The target is a CBS domain-containing protein from Methylococcales.

Target sequence: MLTKIKVSDYMSTTLVTFTESTNIFEAIKTMVKARITSAPVLNETGQIVGIFSERDCMNIAIDATYNQVMGGSVGEYMSSKVVSIKAESSILEVANRFNSSNIRSFPVYDDDGFVGMISRTDVLRAIAAF

Starting antibody Fv, numbered sequentially along each chain: VH: QVQLVQSGAEVKKPGASVKVSCKASGYTGILNYFHWVRQAPGQGLEWMGTISLNSGRTNYAQKFQGRVSMTRDTSTSTVYMELSSLRYEDTAVYYCARPYVEELPGGTYIYIGLTMYWGQGTLVTVSS VL: QSVLTQPASVSGSPGQSITISCTGTSSDFRGYRYVSWYQQHPGKAPKLMIYEVSKRASGVSSRFSGSKSGNTASLTISGLQAEDEADYYCFSLATYKTMVFGGGTKLTVL

The predicted pose of the binder on its target:
Amino acid sequence: MLTKIKVSDYMSTTLVTFTESTNIFEAIKTMVKARITSAPVLNETGQIVGIFSERDCMNIAIDATYNQVMGGSVGEYMSSKVVSIKAESSILEVANRFNSSNIRSFPVYDDDGFVGMISRTDVLRAIAAF
Amino acid sequence: QVQLVQSGAEVKKPGASVKVSCKASGYTGILNYFHWVRQAPGQGLEWMGTISLNSGRTNYAQKFQGRVSMTRDTSTSTVYMELSSLRYEDTAVYYCARPYVEELPGGTYIYIGLTMYWGQGTLVTVSS
Amino acid sequence: QSVLTQPASVSGSPGQSITISCTGTSSDFRGYRYVSWYQQHPGKAPKLMIYEVSKRASGVSSRFSGSKSGNTASLTISGLQAEDEADYYCFSLATYKTMVFGGGTKLTVL
């Protein structure tokens, strides 16, 4: 049953994170090399303050074409609205969250804080293995 | 880069207890939990349990339930493993391990929660 | 608490390919990506070779590859070399905060 499969069973615990001051071109390079669609942005105390995404990378590429962006920080381009999922949530619950939004990945947390990332592809893997 | 430094080797008698420490130094970040793993001479690796440095929550392997106690000191970034009612077969090297974190230039961090920094190991010998 | 099943030993000649199997229950492999392989030379701490089933750790030769099918994970070493002689352990997080190890496989290079 999808209701018995946990987000933590399929989430990634190999994580890339940025800070608000991370250079945008280094962040893009890292995301391309790591083949990830989004990464959490952390403050100095380890709290998630934003998400830097594939869409942000596209916006930067557009800006670079028209405005010759020479520098810039992840904090300037990131989404500051963070929607996350509990590690103990079911795959069905997260499937519903994906279905009702344009979000492609959610940060996953438990009582100890941020522990992983869950993507639409991870949910599809769970469904395919069911 | 995180380094894990464990306390020194110990010799104990059967029935005694041993307490091994593991101090983390450097950036700790997220995924701040530690495993204890032991290896008896000529044997494989055996997981004993996990402790969160942040919350102090523990999860013990069933084999060690009742004999193992894991604690932490957040002010020194140190975790402890205490094994009681020692037997001859508890002679082993005891390792602490935690999820890997790598700091890249420009404030990028890579966490690999399935792989570990390992402490240098602590030999505990149980003999009469 | 289960132990993943590995062969006790495998051997090969320089230049050959060898594969080490690691079998558990569906409970042992509950996390889809939670398979790693460690190499251990005598007297040293384990060294990560493969994580997330098939990803090579930094600095690990492309001769090392990993895969998983059902409840069996596999480590393949191609172009076998003398320095590959070591103990190899598979490892799984049965949950994202618990570990289960294989019993280890001694690789001998003849």

All structures and binding outcomes described here are computed, and none has been measured.

## Candidate 1

The first candidate combines light-chain Arg30Gly and Tyr96Gly, and is predicted to bind less well than the starting design, which remains the reference. Light-chain Arg30, in CDR-L1, normally rests against target Asp9. Light-chain Tyr96, in CDR-L3, sits among target Ser8, Met11, Ala87 and Val115 and hydrogen-bonds to Asp110. Glycine offers none of these side-chain interactions, and the variant cannot be placed reliably on the target.

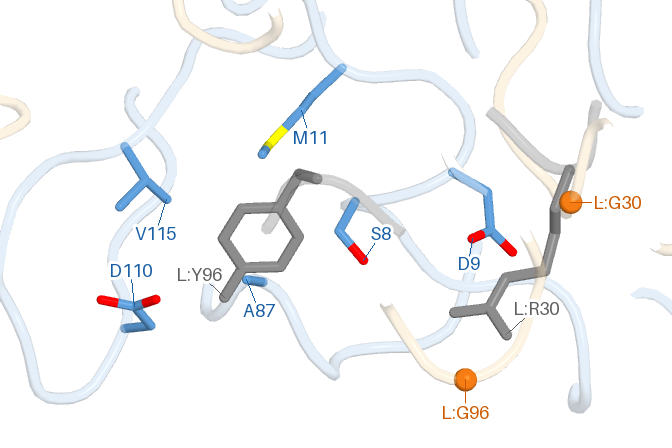
Light-chain Tyr96Gly and Arg30Gly are overlaid on the earlier pose, with old side chains gray, new ones orange, and target residues including Asp9, Met11 and Asp110 blue. Throughout, dashed lines are the polar contacts of just the one model drawn; some don't hold up in repeat predictions, and the text doesn't count them.

## Candidate 2

With heavy-chain Ile112Tyr and light-chain Gly31Asn applied, predicted binding is enhanced. In CDR-H3, isoleucine only grazes target Thr13 and Thr14, whereas the broader tyrosine lies against Thr14. In CDR-L1, the new asparagine meets target Asp9 and hydrogen-bonds to the backbone of Ser8 and Asp9. Heavy-chain Leu31 and Tyr111 also gain contact with target Leu15 and Leu42, respectively. Either substitution may be responsible, and both enter the reference.

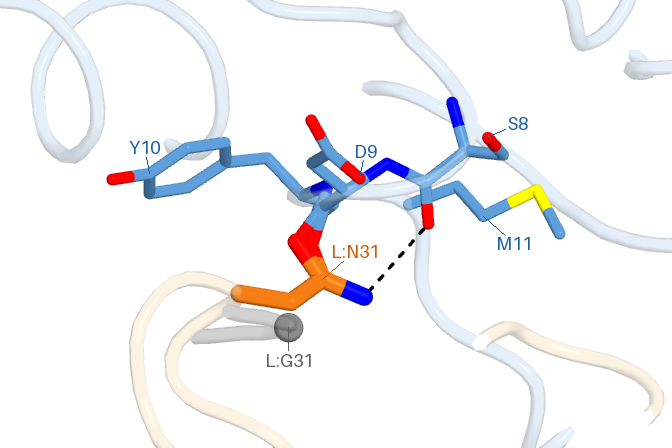
Light-chain Gly31Asn is shown with target Ser8, Asp9, Tyr10 and Met11.

## Candidate 3

Heavy-chain Ser55Lys with Tyr111Leu is predicted to be detrimental to binding, so the reference stands. In CDR-H2, lysine trades serine's hydrogen bond to target Asp112 for packing there and a bond to the Asp111 backbone. In CDR-H3, leucine preserves the main-chain pairing with target Leu15 but loses tyrosine's contacts with Thr17 and Leu42. The ring may therefore supply something that backbone pairing does not.

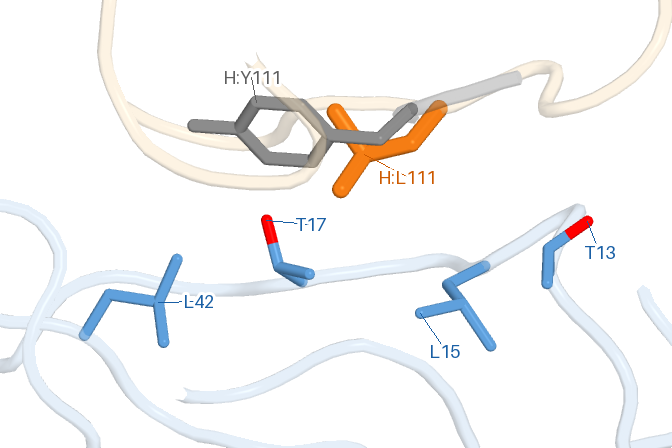
Heavy-chain Tyr111Leu is shown with target Thr13, Leu15, Thr17 and Leu42.

## Candidate 4

The expected effect of heavy-chain Ile30Leu and Ser52Ala on affinity is detrimental, and neither is kept. The CDR-H1 isoleucine fits against target Leu15 and Phe114, while leucine only brushes Gly46 and Phe114. Neighbouring heavy-chain Leu31 also loses target Leu15. Since alanine in CDR-H2 retains serine's contact with target Asp112, altered branching at the hydrophobic patch is the more evident explanation.

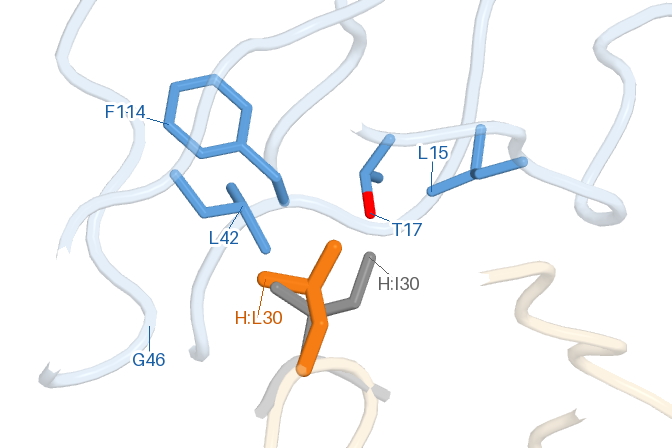
Heavy-chain Ile30Leu appears with target residues including Leu15, Gly46 and Phe114.

## Candidate 5

For heavy-chain Tyr109Phe and Tyr111Asp, the prediction is greatly reduced binding. In the reference, which is retained, these CDR-H3 residues pair with the backbone of target Thr17 and Leu15, and the heavy-chain Tyr111 side chain contacts target Thr17 and Leu42. The variant has no dependable pose. Phenylalanine removes only a hydroxyl, so the likelier cause is aspartate, which replaces a ring with a short, charged group beside nonpolar surface.

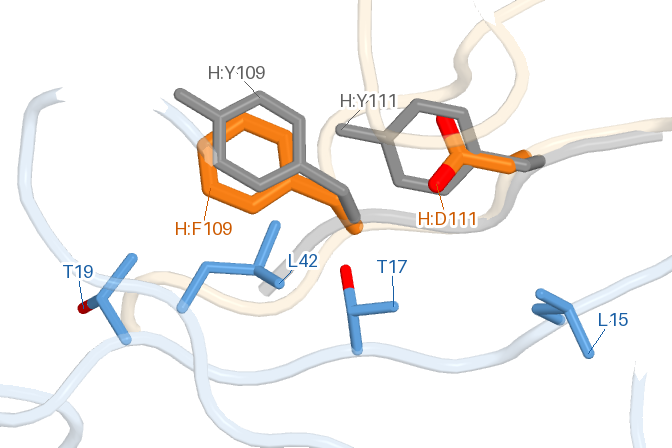
Heavy-chain Tyr111Asp and Tyr109Phe appear with target Leu15, Thr17, Thr19 and Leu42.

## Candidate 6

With light-chain Arg33Glu and Tyr34Arg in CDR-L1, binding is expected to be enhanced, and this becomes the reference. Light-chain position 33 makes no persistent contact on either side of this comparison. At position 34, tyrosine skims target Met11, Ser12 and Thr13, but arginine lies against Asp9 and hydrogen-bonds to the backbone of Ser8, Asp9 and Met11. Its reach and multiple donors plausibly suit this cluster of carbonyls.

Elsewhere, heavy-chain Leu114 gains target Thr13, while heavy-chain Tyr111 loses target Leu42 and light-chain Asn31 releases target Asp9.

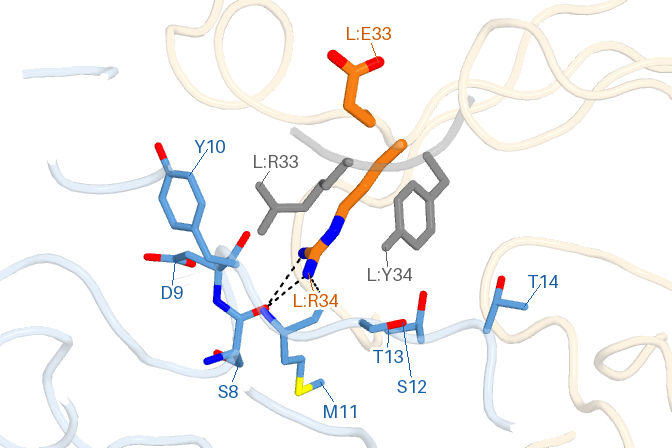
Light-chain Tyr34Arg and Arg33Glu are shown with target Ser8 through Thr14.

## Candidate 7

Heavy-chain Tyr27Lys, Tyr109Gly and Ile110Asp are together predicted to be strongly detrimental relative to the reference, and are dropped. The CDR-H1 lysine loses a marginal contact with target Leu42. In CDR-H3, glycine no longer pairs with the target Thr17 backbone, and aspartate grazes only Thr14 where isoleucine also brushes Leu15 and Val16. The antibody shifts, separating heavy-chain Leu31 from target Leu15 and Val115, and heavy-chain Tyr33 from target Val115. Added flexibility and charge may unsettle the paired strand.

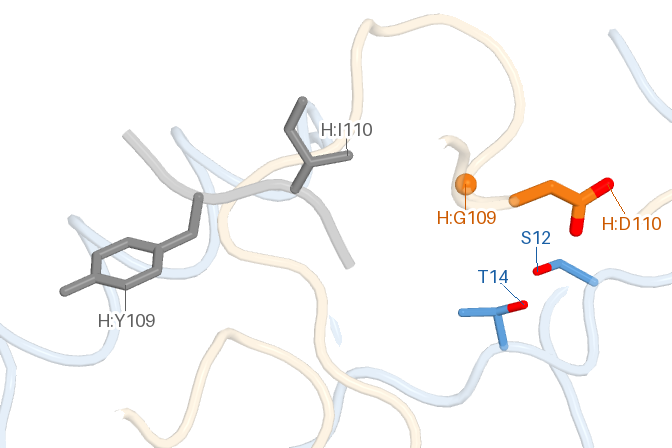
Heavy-chain Tyr109Gly and Ile110Asp appear with target Ser12 and Thr14, the old binder overlaid on the new pose.

## Candidate 8

The computed effect of heavy-chain Tyr111Glu and light-chain Tyr96Gln is a large loss of affinity, leaving the reference unchanged. The first tyrosine pairs with target Leu15 and covers Thr17, and the second occupies the site around target Met11 and Val115 while bonding to Asp110. With flexible polar side chains replacing both rings, no reliable pose emerges. The two losses cannot be weighed separately.

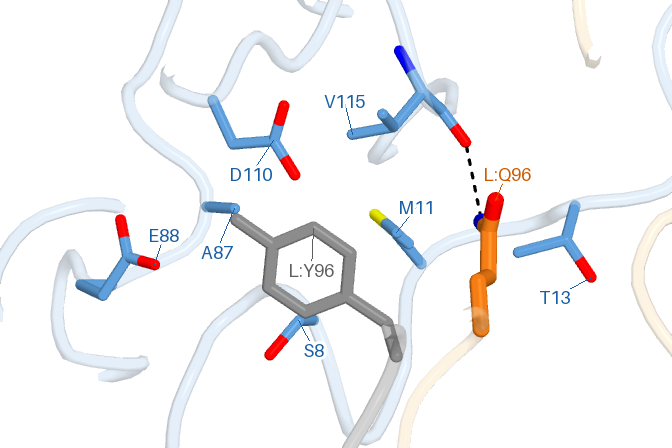
Light-chain Tyr96Gln is shown with target residues including Ser8, Met11, Asp110 and Val115.

## Candidate 9

For heavy-chain Tyr109Arg and Tyr111Phe, the prediction is enhanced binding, and both are carried forward. Arginine keeps the main-chain pairing with target Thr17 and adds another hydrogen bond to it through its own backbone. Phenylalanine preserves both the pairing with target Leu15 and the contact with Thr17, suggesting that the tyrosine hydroxyl is dispensable. Light-chain Arg30 and Asn31 gain contacts with target Tyr10, and light-chain Glu52 with target Thr14, while heavy-chain Leu114 loses target Thr13.

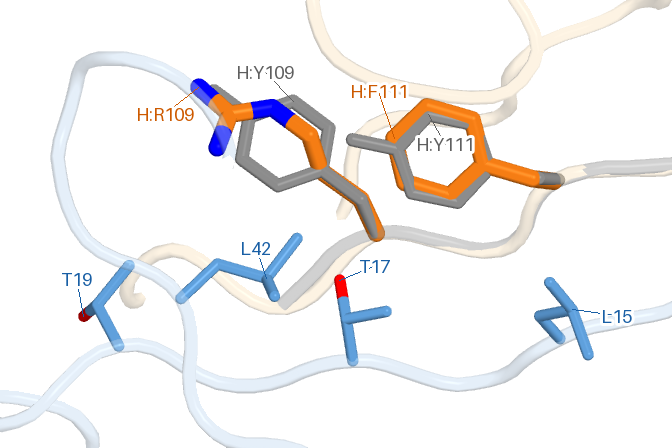
Heavy-chain Tyr111Phe and Tyr109Arg appear with target Leu15, Thr17, Thr19 and Leu42.

## Candidate 10

With heavy-chain Ser52Asn and Gly113Asn and light-chain Met99Gly applied, modelled binding is enhanced, and all three join the reference. Heavy-chain Asn52 settles against target Asp112, which serine now scarcely reaches. Heavy-chain Asn113 keeps glycine's backbone pairing with target Thr13 and adds packing. Light-chain position 99, in CDR-L3, has no lasting contact in either form.

Target Asp112 also gains a hydrogen bond from heavy-chain Tyr33 and a salt bridge from heavy-chain Arg57, and heavy-chain Leu31 reaches target Phe114. These gains appear to outweigh the loss of the new target Tyr10 contacts and of a salt bridge between light-chain Glu33 and target Arg125.

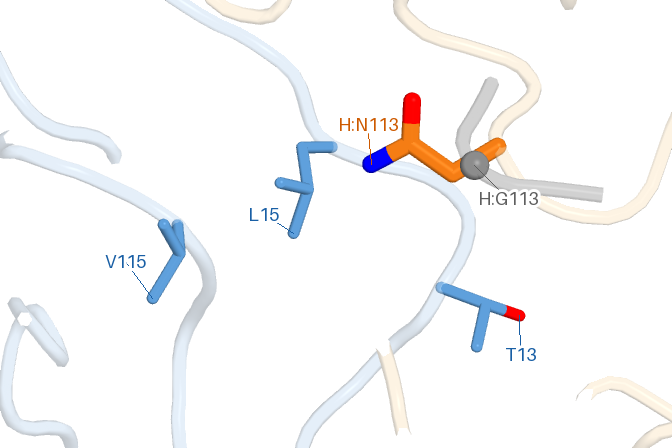
Heavy-chain Gly113Asn is shown with target Thr13, Leu15 and Val115.

## Candidate 11

Heavy-chain Thr115Leu with light-chain Arg34Asp is predicted to be detrimental, so the reference holds. The CDR-H3 position has no stable target contact before or after. The light-chain aspartate merely brushes target Thr13, giving up arginine's bonds to the Ser8 and Met11 backbone and its contact with Asp9. A carboxylate cannot donate those bonds and may be repelled by target Asp9. Heavy-chain contacts suffer too: Leu31 loses target Phe114, Phe111 loses target Thr17, and Asn113 unpairs from target Thr13.

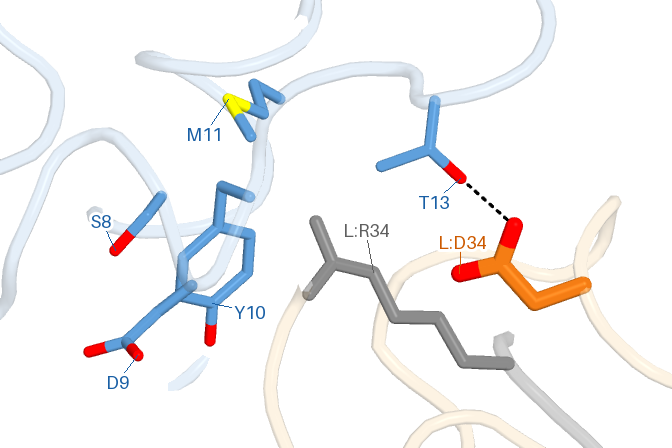
Light-chain Arg34Asp appears with target Ser8 through Met11 and Thr13.

## Candidate 12

From heavy-chain Thr108Ile and light-chain Thr95Asn, no appreciable effect on affinity is expected, and the reference stays. The CDR-H3 isoleucine extends threonine's contact with target Phe18 to Thr22, Glu26 and Thr30, while the CDR-L3 position engages no target residue consistently. The contacts do not explain why the wider footprint brings no gain.

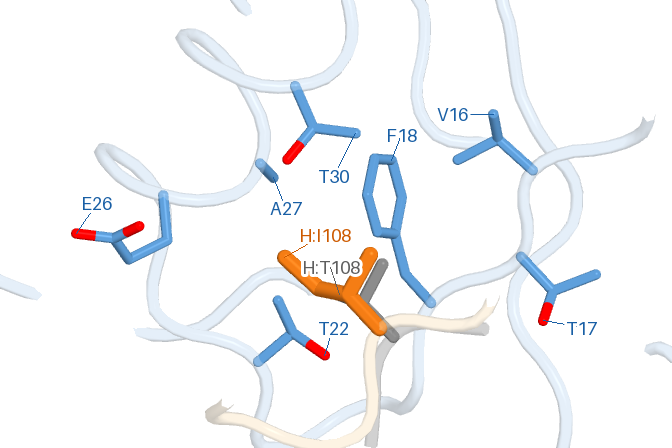
Heavy-chain Thr108Ile is shown with target residues including Phe18, Thr22, Glu26 and Thr30.

## Candidate 13

When heavy-chain Thr108Ile is paired with light-chain Arg34Asp, the prediction is reduced binding, and neither is adopted. Isoleucine makes the same added contacts, but aspartate loses arginine's hold on target Ser8, Asp9 and Met11, and heavy-chain Leu31 again leaves target Phe114. Read alongside candidates 11 and 12, this points to light-chain Arg34Asp as the cause.

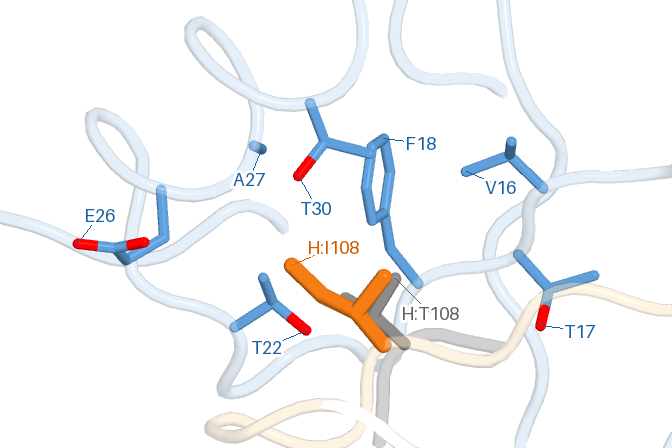
Heavy-chain Thr108Ile appears with target residues including Val16, Phe18, Glu26 and Thr30.

## Candidate 14

With light-chain Val53Ala and Thr95Asn applied, predicted binding is roughly maintained, and the reference is unchanged. Neither the CDR-L2 nor the CDR-L3 position contacts the target steadily, before or after, which probably accounts for the tolerance. Light-chain Tyr96 loses its packing against target Asp110 at no evident cost.

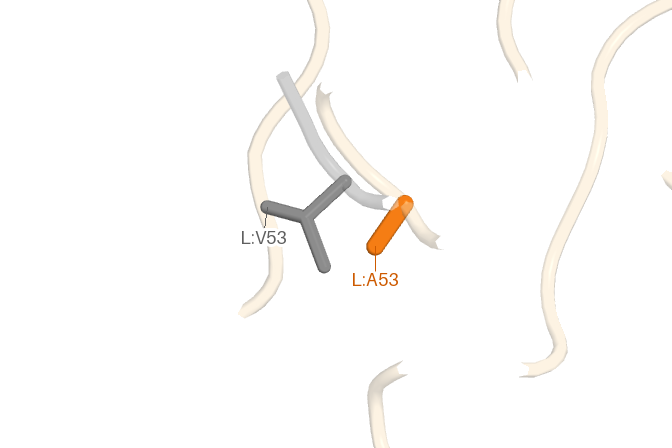
Light-chain Val53Ala is shown with no target residue near enough to draw.

## Candidate 15

Heavy-chain Gly106His, Ile110Phe and Phe111Leu, all in CDR-H3, are predicted to be detrimental relative to the reference and are set aside. Histidine adds contact with target Thr22 and Glu26 but loses glycine's backbone bond to Thr19. Phenylalanine reaches beyond target Val16 to Thr30 and Ala34. Leucine keeps the pairing with target Leu15 but, as in candidate 3, loses Thr17. The recurrence suggests a need for the ring, although neither candidate isolates it.

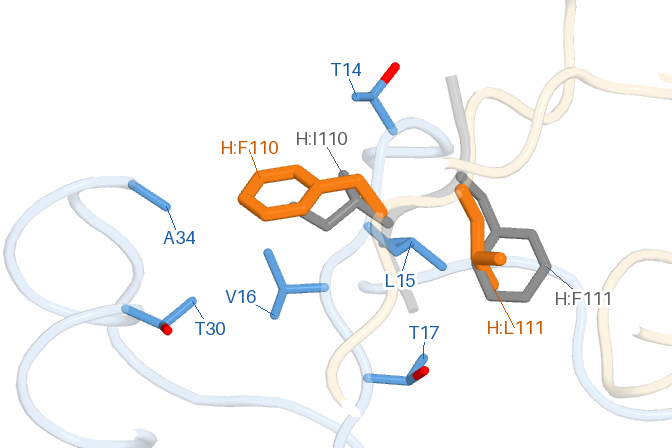
Heavy-chain Phe111Leu and Ile110Phe appear with target Thr14 through Thr17, Thr30 and Ala34.

## Candidate 16

The expected effect of heavy-chain Gly106Glu and light-chain Tyr96His on affinity is detrimental, so the reference remains. Glutamate preserves the backbone bonds to target Thr19 and Thr22 and adds packing and a hydrogen bond at Asn23. Histidine still bonds to target Asp110 and touches Ser8, Met11 and Val115, but no longer packs against Ala87 or Asp110. The smaller ring may underfill the site, though replacing the loop glycine could also carry a cost.

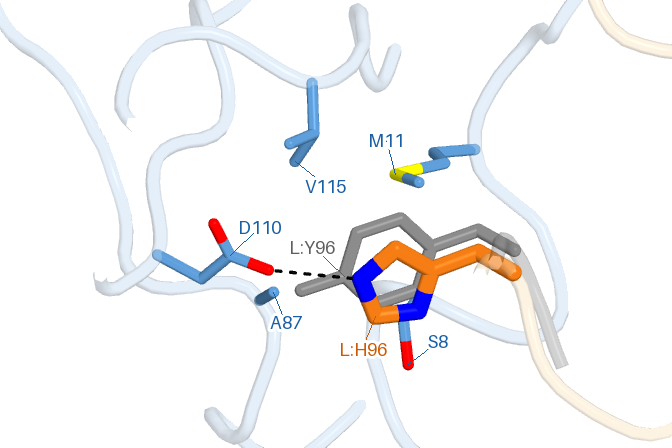
Light-chain Tyr96His is shown with target Ser8, Met11, Ala87, Asp110 and Val115.

## Candidate 17

For heavy-chain Gly107Leu and Ile110Leu, the prediction is greatly reduced binding, and neither is kept. Heavy-chain Gly107 lies lightly against target Thr17, Phe18, Thr19 and Thr22, whereas leucine there meets Ser21. Heavy-chain position 110 retains target Val16, and heavy-chain Leu31 loses target Phe114. These modest changes do not account for so large an effect. The loop may need glycine's small size or conformational freedom.

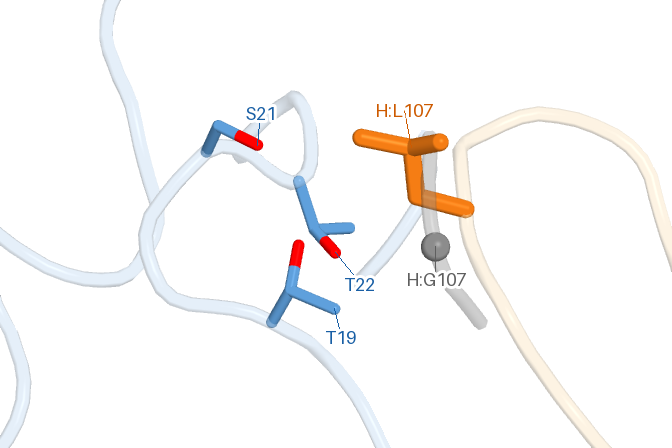
Heavy-chain Gly107Leu appears with target Thr19, Ser21 and Thr22.

## The final design and the target's preferences

The best design is candidate 10, predicted to bind far better than the start. It carries heavy-chain Ser52Asn, Tyr109Arg, Tyr111Phe, Ile112Tyr and Gly113Asn, with light-chain Gly31Asn, Arg33Glu, Tyr34Arg and Met99Gly.

Final sequence: VH: QVQLVQSGAEVKKPGASVKVSCKASGYTGILNYFHWVRQAPGQGLEWMGTINLNSGRTNYAQKFQGRVSMTRDTSTSTVYMELSSLRYEDTAVYYCARPYVEELPGGTRIFYNLTMYWGQGTLVTVSS VL: QSVLTQPASVSGSPGQSITISCTGTSSDFRNYERVSWYQQHPGKAPKLMIYEVSKRASGVSSRFSGSKSGNTASLTISGLQAEDEADYYCFSLATYKTGVFGGGTKLTVL

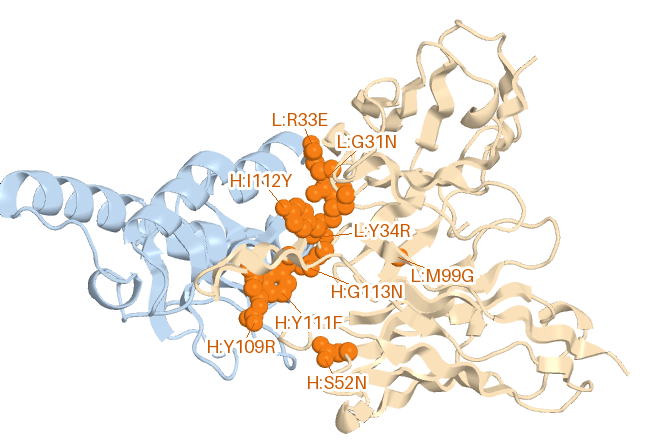
The whole final complex shows the target in pale blue, the binder in pale orange, and side chains that differ from the start as orange spheres.

The predictions favor a CDR-H3 that runs alongside the target strand, with heavy-chain positions 109, 111 and 113 pairing backbone to backbone with target Thr17, Leu15 and Thr13. The preferred designs have aromatic rings at heavy-chain 111 and 112 and retain heavy-chain Gly106, Gly107 and Ile110. Nearby, heavy-chain Ile30 and Leu31 supply aliphatic cover for target Leu15, Leu42, Phe114 and Val115.

In the light chain, the predictions favor arginine at 34, donating hydrogen bonds to the target Ser8 and Met11 backbone, and tyrosine at 96, combining broad packing with a bond to target Asp110. The target's acidic loop, Asp110 to Asp112, is met by basic and polar groups: light-chain Lys97 and heavy-chain Tyr33, Asn52, Ser55 and Arg57.

The predictions argue against aspartate at light-chain 34, acids or leucine at heavy-chain 111, smaller residues at light-chain 96, and side chains in place of heavy-chain Gly106 or Gly107. Added contact with the target between Thr22 and Ala34 brings no predicted gain in any combination tried. Because the substitutions come in groups, these preferences are inferences, firmest where several candidates agree.